The starting design was a 118-residue nanobody directed against the addiction module toxin RelE. All structures and binding changes reported here are a computational model's predictions; none was observed experimentally. Residues are numbered sequentially along each chain, without an antibody numbering scheme.

Target sequence: MQVIFDDRGCKSFFKKYNRQKKIIKDLIEKAIVKEVTTGMTKIKLASRKRIKGQKIYEFRLNLGTIGSARIAFSVFKDQATIYFISKDIEKASFSKAFEKILR

Starting nanobody sequence: QVQLVETGGGLVQPGGSLKLSCAASGSVSGIYYMGWYRQAPGKQRELVATMTSSGTAFSEDSVKGRFTISRDNAKNTVYLQMNSLKPEDTAVYYCNAVATGRGVIAYWGQGTQVTVSS

A model of the two together, with the target as the first chain:
């Protein structure tokens, strides 16, 4: 699976965590493969909006020594696009921040 | 709709081998992931291995080096070669296929029993 970070929602996070980007990408890929192979039935939508016709999902994941984070993403074929990543693991505030990026 | 039919399960001694097969039929054009989950008694179903239509494989660490996943895309079939089998590999093995086109839809087989016992 190819993991792509959208700059609008991910650039700020990677300014702080640039040195760990490769391991973060690997951890995200592994987590998304498990969610994709179960049909996304255990995670929720990040927004009612779609991007390029695709649903946008969100969930909390463990990034190892960095701690927990939350992501908003979509999947099409073998590609996962990460639209937003944040250390703010509270769903309500995460969703509010993501909606500002979508505007 | 997608139907999945597993074959190849059975009883085997520790250190032995089995090869699982799963053929997909029906509306198969959107399937991009095919693979295997397993569920041991009293445990949650867990990913064993999965493979994309482009040939990229993911396996759980506990089976790396012992299990090999492969696909024949022309036959819409996925295989799991299981070598050096251990009693802890005893489980029902479920075929899994996932469409990732316009949405994400997972399909499941009925499962095949693998029992590793001396």
């Amino acid at each position: 699976m190819q993991v792509i970070f959208d700059d609008r929602g991910c650039k700020s996070f990677f300014k702080k965590y640039n040195r760990q980007k490769k391991i973060i990408k690997d951890l995200i890929e592994k987590a998304i493969v498990k969610e994709v192979t179960t049909g996304m039935t255990k995670i929720k939508l990040a927004s009612r909006k779609r991007i390029k016709g695709q649903k946008i999902y969100e969930f909390r994941l463990n990034l190892g020594t960095i701690g927990s984070a939350r992501i908003a993403f979509s999947v099409f074929k073998d590609q996962a696009t990460i639209y937003f990543i944040s250390k703010d693991i509270e769903k309500a505030s995460f969703s509010k921040a993501f909606e500002k990026i979508l505007r | 709709q997608v139907q999945l039919v597993e074959t190849g399960g059975g009883l085997v001694q520790p250190g032995g081998s089995l090869k699982l097969s799963c053929a997909a039929s029906g509306s198969v054009s959107g399937i991009y992931y095919m693979g295997w989950y397993r569920q041991a008694p009293g445990k949650q179903r867990e990913l064993v291995a999965t493979m994309t239509s482009s040939g990229t494989a993911f396996s759980e660490d506990s089976v790396k080096g012992r299990f090999t996943i492969s696909r024949d895309n022309a036959k819409n079939t996925v295989y799991l070669q299981m070598n050096s089998l251990k009693p802890e590999d005893t489980a029902v093995y479920y075929c899994n296929a996932v469409a990732t086109g316009r949405g994400v839809i997972a399909y499941w087989g009925q499962g095949t029993q693998v029992t590793v016992s001396s």

The nanobody lay across a target helix that includes Glu29 to Thr38. Its framework Tyr37 hydrogen-bonded to the side chain of target Thr37, and Asn96 of CDR3 to that residue's backbone. Binder Tyr33, Val98 and Val104 covered target Val36, Ala106 and Trp108 rested against target Thr38, and binder Glu60 formed a salt bridge with target Lys34. At a neighbouring target loop, Lys77 met binder Tyr32 and Thr100, while Asp78 met binder Thr52 and Ser54. Each mutant was built from, and compared with, the best design so far, termed the parent.

## T56V in CDR2

The T56V replacement was predicted to be neutral, and the parent was kept. Binder Thr56 had only grazed target Met1, and valine made no lasting contact. Exchanging a hydroxyl for a methyl group apparently mattered little at this edge of the interface.

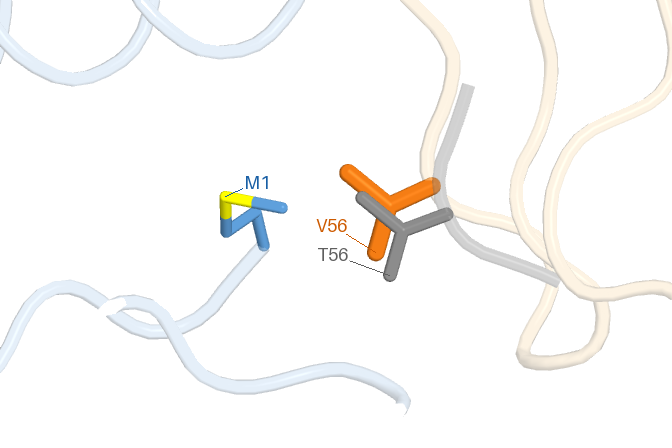
T56V beside target Met1, with the old side chain in gray, the new one in orange and target residues in blue. Each close-up shows one of several predicted models, with close polar atoms joined by dashes; the discussion ignores those that don't recur across predictions.

## N96D in CDR3

N96D was predicted to diminish binding severely and was discarded. Binder Asn96 had hydrogen-bonded to the backbone of target Thr37, whereas the mutant could not be placed reliably on the target. Aspartate matches asparagine in size but cannot normally donate a hydrogen bond, and its charge is costly to bury; either could explain the loss.

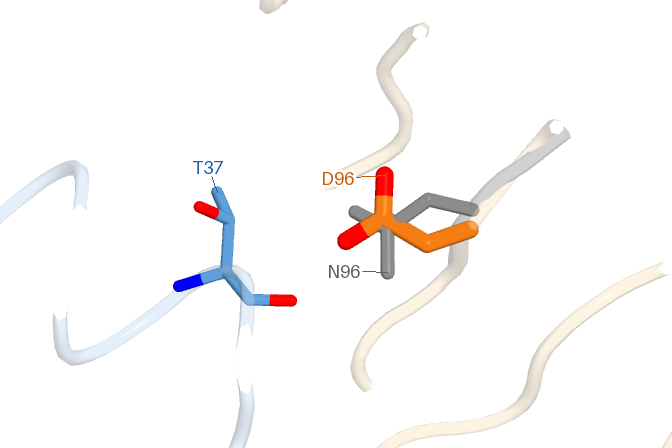
N96D, superimposed on the parent's pose, with target Thr37.

## N96L in CDR3

The N96L mutant was predicted to bind far worse than the parent, which was retained. Leucine touched target Thr37 but could not hydrogen-bond to its backbone, and binder Tyr37 and Ala106 lost contact with target Thr38. Since an uncharged substitute also fared badly, the amide itself appeared to matter.

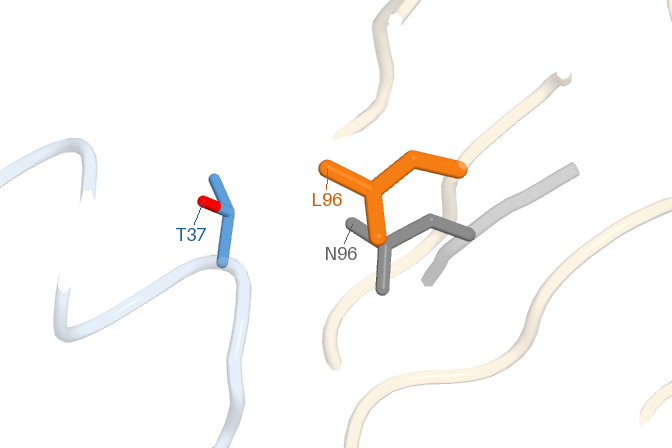
N96L with target Thr37.

## F58K in CDR2

With F58K, the modelled interaction got much weaker, and the replacement was dropped. The binder's Phe58 ring had lain against target Met1, Glu29 and Val33; with lysine, no dependable binding arrangement emerged. A flexible, charged chain probably could not substitute for that broad hydrophobic face, even with an acidic residue nearby.

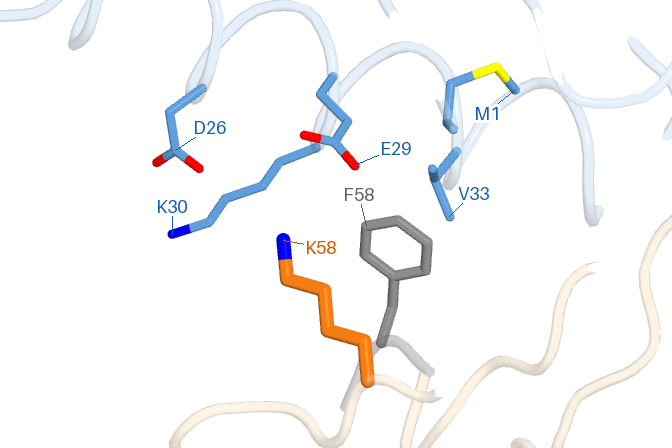
F58K with target Met1, Asp26, Glu29, Lys30 and Val33.

## R102Y in CDR3

R102Y was predicted to be tolerated, without displacing the parent. Binder Arg102 had brushed target Arg50, and tyrosine found no consistent partner, suggesting that this position contributed little. Elsewhere, binder Thr52 lost contact with target Asp78 at no evident cost.

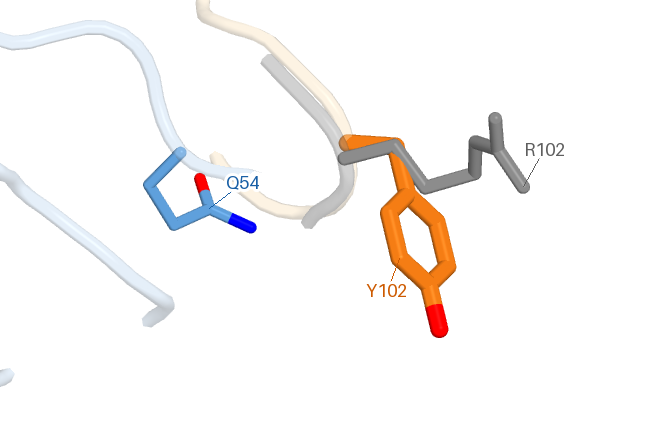
R102Y with target Gln54.

## Y32T in CDR1

Y32T was predicted to boost binding, and this mutant became the parent. Binder Tyr32 had leaned against target Lys77, whereas threonine reached both Lys77 and Asp78. The compact polar side chain may have fitted this charged loop more closely.

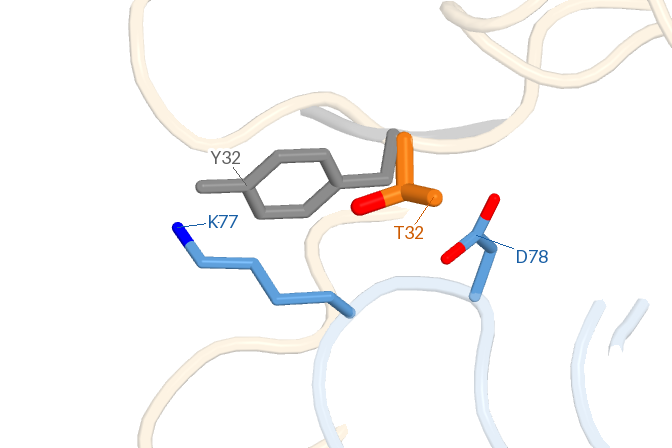
Y32T with target Lys77 and Asp78.

## T32R in CDR1 and G101S in CDR3

Together, T32R and G101S were predicted to be highly damaging, and neither was kept. Unlike threonine, binder Arg32 touched target Lys77 without Asp78, and it brought positive charges together. Binder Gly101 had skimmed target Gln54 and Phe76, while serine skimmed Phe76 and Lys77. Binder Ala106 also lost contact with target Thr38. Repulsion was a plausible cause, but the replacements were not tested separately.

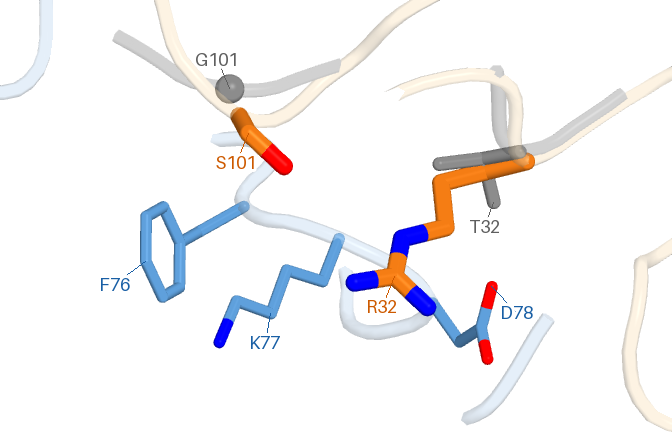
T32R and G101S with target Phe76, Lys77 and Asp78.

## V98A in CDR3

The V98A mutant was predicted to bind better and was adopted as the parent. Binder Val98 had touched target Val36 and Thr37; alanine kept only Val36, while binder Tyr33 gained contact with target Met1. Removing the branched side chain may have let neighbouring residues settle more comfortably against the helix.

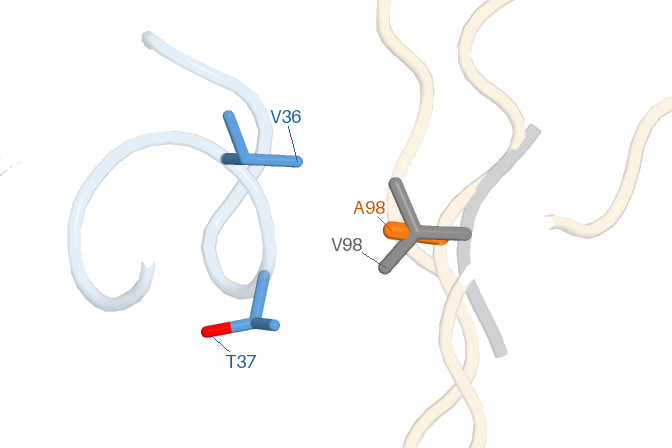
V98A with target Val36 and Thr37.

## T32Y in CDR1

The reversion T32Y was predicted to be neutral, so threonine stayed. Tyrosine now reached both target Lys77 and Asp78, as threonine did, although binder Thr52 lost contact with Asp78. Threonine's earlier advantage thus seemed to depend on context, perhaps because tyrosine could make the same contacts once Ala98 was present.

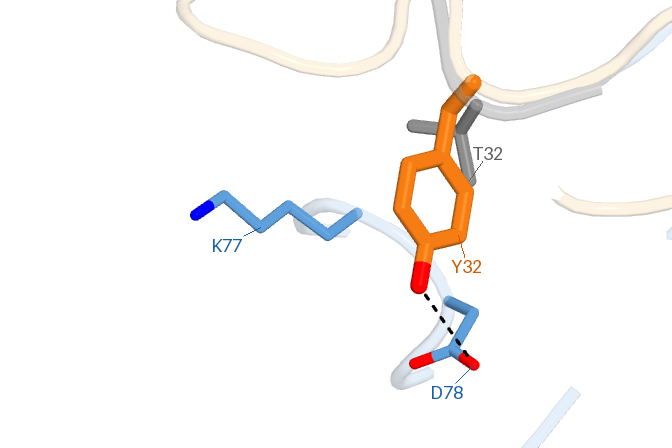
T32Y with target Lys77 and Asp78.

## T50L in CDR2 and A106P in CDR3

Combining T50L with A106P was predicted to be strongly deleterious, and the parent stood. Binder Leu50 pressed against target Val33 and Thr37, which threonine had only grazed. Binder Pro106 kept alanine's contact with target Thr38 and added Gly39. These gains did not explain the result; crowding by leucine or backbone strain from proline were both possible.

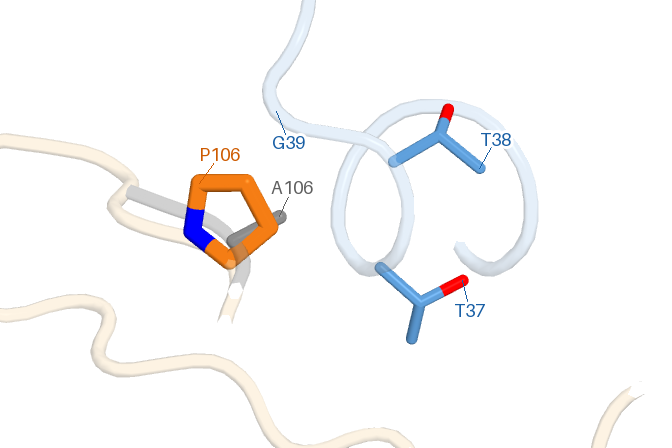
A106P with target Thr37, Thr38 and Gly39.

## Y33E in CDR1

Y33E was predicted to diminish binding sharply and was rejected. Binder Tyr33 had covered target Met1, Val36 and Thr37, and the glutamate mutant yielded no trustworthy model of the complex. Removing the ring and setting a negative charge on this largely nonpolar patch, near target Asp78, was probably responsible.

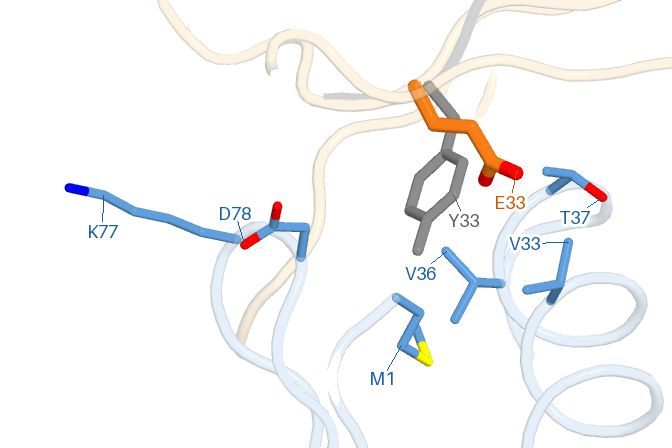
Y33E, superimposed on the parent's pose, with target Met1, Val33, Val36, Thr37, Lys77 and Asp78.

## T32N in CDR1 and V104G in CDR3

The mutant carrying T32N and V104G was predicted to bind worse and was set aside. Binder Asn32 touched target Lys77 and Asp78 more faintly than threonine had. Glycine gave up the contact of binder Val104 with target Val36 and only skimmed Gly39 and Met40.

The surrounding interface also shifted. Binder Thr100 lost its main-chain hydrogen bond with target Lys77, Tyr33 left target Met1, and Ala98 moved from target Val36 to Thr37. Binder Thr56 gained a hydrogen bond to target Asp78, and Phe58 a contact with target Lys30. Lost hydrophobic cover may have contributed, although neither replacement was isolated.

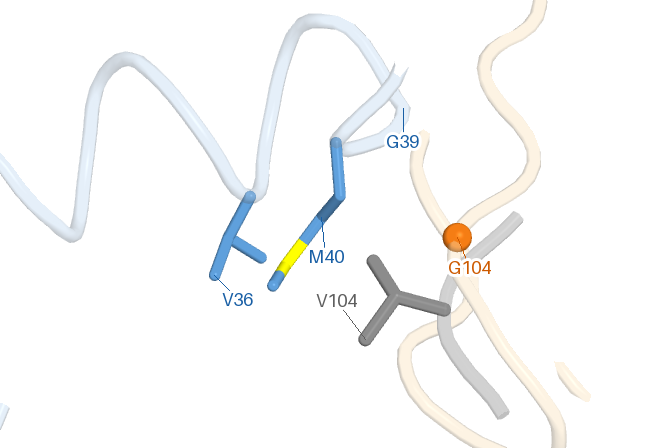
V104G with target Val36, Gly39 and Met40.

## G101A in CDR3

G101A was predicted to leave binding essentially unchanged and was not carried forward. Binder Gly101 had lightly touched target Gln54, Val75 and Phe76, and alanine brushed only Phe76. Binder Thr52 and Ser54 both lost their interactions with target Asp78, hinting that these were dispensable.

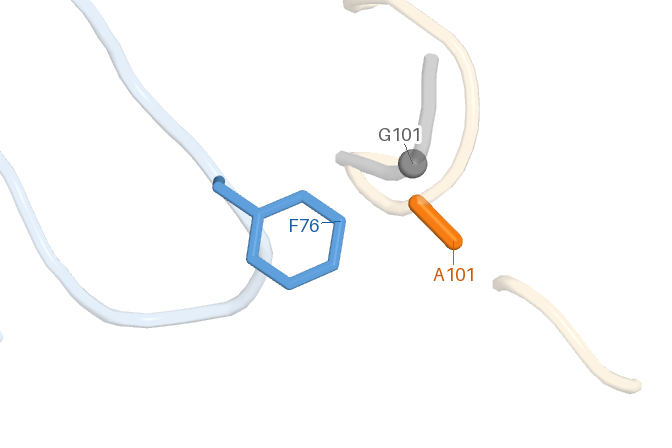
G101A with target Phe76.

## T50N in CDR2

The modelled interaction got weaker with T50N, so the parent was retained. Like threonine, binder Asn50 made only faint contact with target Val33 and Thr37, but binder Phe58 shifted from target Val33 to Lys30. The larger, more polar amide may have disturbed the seating of that ring.

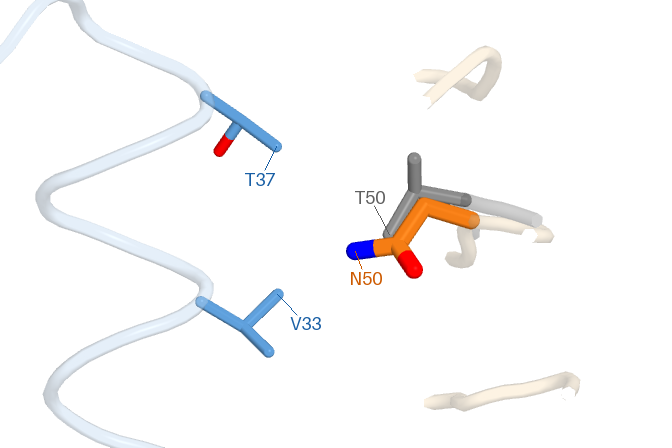
T50N with target Val33 and Thr37.

## S54G in CDR2

S54G was predicted to be tolerated, and the parent remained. Glycine removed the hydrogen bond between binder Ser54 and target Asp78 and made no stable contact of its own. That bond was probably worth little, as is common where water can take the place of a hydroxyl.

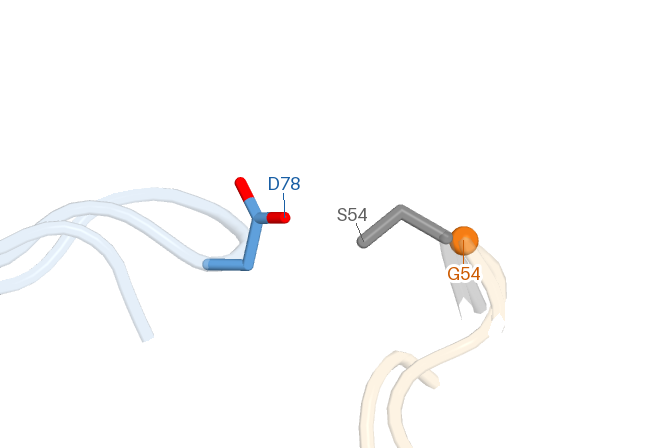
S54G with target Asp78.

## N96D in the Thr32 and Ala98 background

On this parent, N96D was again predicted to be severely deleterious and was discarded. Binder Asn96 had still been hydrogen-bonded to the backbone of target Thr37, and the aspartate mutant again lacked a reliable placement. The intervening replacements had apparently not relaxed the preference for the amide.

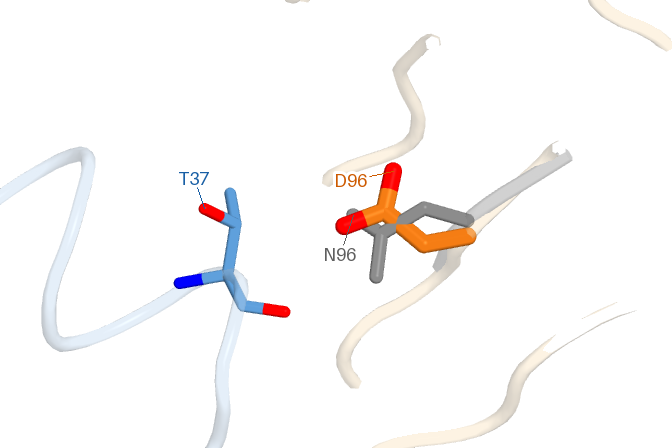
N96D, superimposed on the parent's pose, with target Thr37.

## S54D in CDR2

The S54D replacement was predicted to be neutral and was not adopted. In place of serine's hydrogen bond, binder Asp54 set a negative charge beside target Asp78. As with glycine, the lack of a penalty suggested a permissive, perhaps solvent-exposed position.

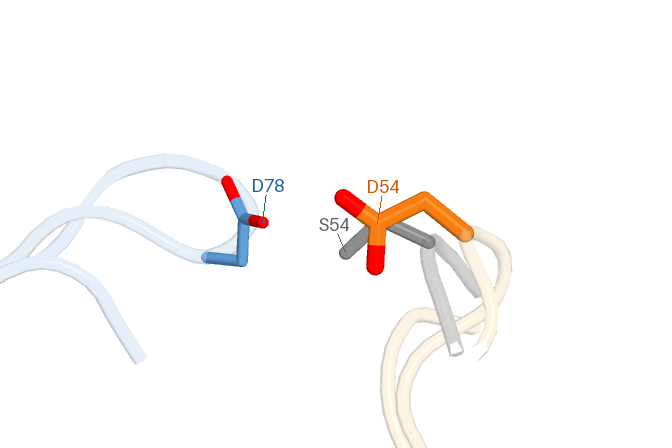
S54D with target Asp78.

## T52S and F58Y in CDR2

T52S and F58Y together were predicted to be advantageous, and both were kept. Binder Tyr58 preserved phenylalanine's contacts with target Glu29 and Val33, while adding hydrogen bonds to Glu29 and the backbone of Met1. Binder Ser52 only grazed target Asp78, against which threonine had rested, and binder Tyr33 now touched and hydrogen-bonded to that aspartate.

Meanwhile, binder Thr32 lost contact with target Lys77, Ser54 lost its bond to target Asp78, and binder Lys64 approached the similarly charged target Lys30. The new hydrogen bonds plausibly outweighed these changes, but the credit could not be divided between the replacements.

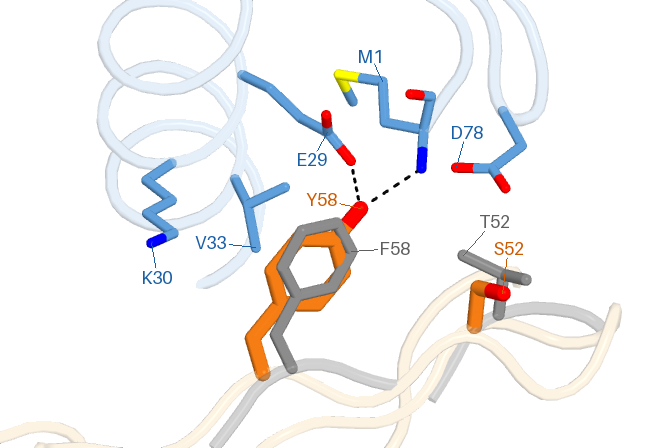
F58Y and T52S with target Met1, Glu29, Lys30, Val33 and Asp78.

## The resulting design and the target's preferences

The best design overall carried Y32T, T52S, F58Y and V98A. Its interface was modelled with confidence, and it was predicted to bind far better than the starting nanobody.

Final nanobody sequence: QVQLVETGGGLVQPGGSLKLSCAASGSVSGITYMGWYRQAPGKQRELVATMSSSGTAYSEDSVKGRFTISRDNAKNTVYLQMNSLKPEDTAVYYCNAAATGRGVIAYWGQGTQVTVSS

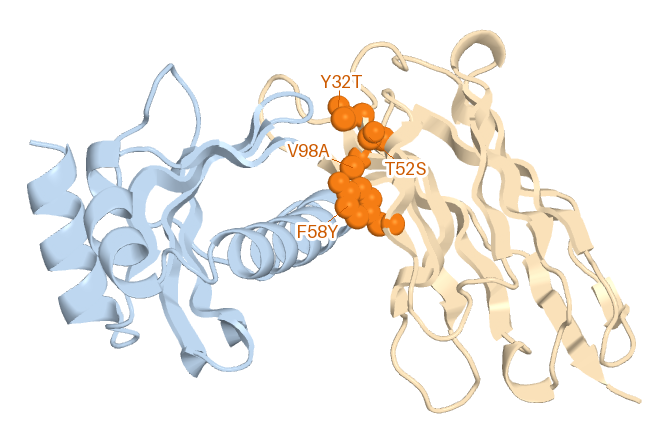
The whole final complex, with the target in pale blue, the binder in pale orange and side chains that differ from the start as orange spheres.

The predictions favored a binder anchored on the target helix, with an amide at position 96 to bond to the backbone of target Thr37. They favored aromatic rings at binder position 33, over target Met1 and Val36, and at 58, over target Glu29 and Val33, where tyrosine could add hydrogen bonds. Small side chains suited binder positions 98 (alanine) and 50 (threonine), while threonine at 32 helped in one context. Binder Val104 supplied hydrophobic cover, though its value was not isolated. Binder Tyr37, Glu60, Thr100 and Trp108 also held the modelled interface but were never varied.

Binder positions 54, 56, 101 and 102 accepted the single replacements tried, without predicted gain. The predictions argued against glutamate at 33, lysine at 58, aspartate or leucine at 96, and asparagine at 50. More tentatively, from paired replacements, they discouraged a positive charge beside target Lys77, glycine at binder position 104, and leucine at 50 combined with proline at 106.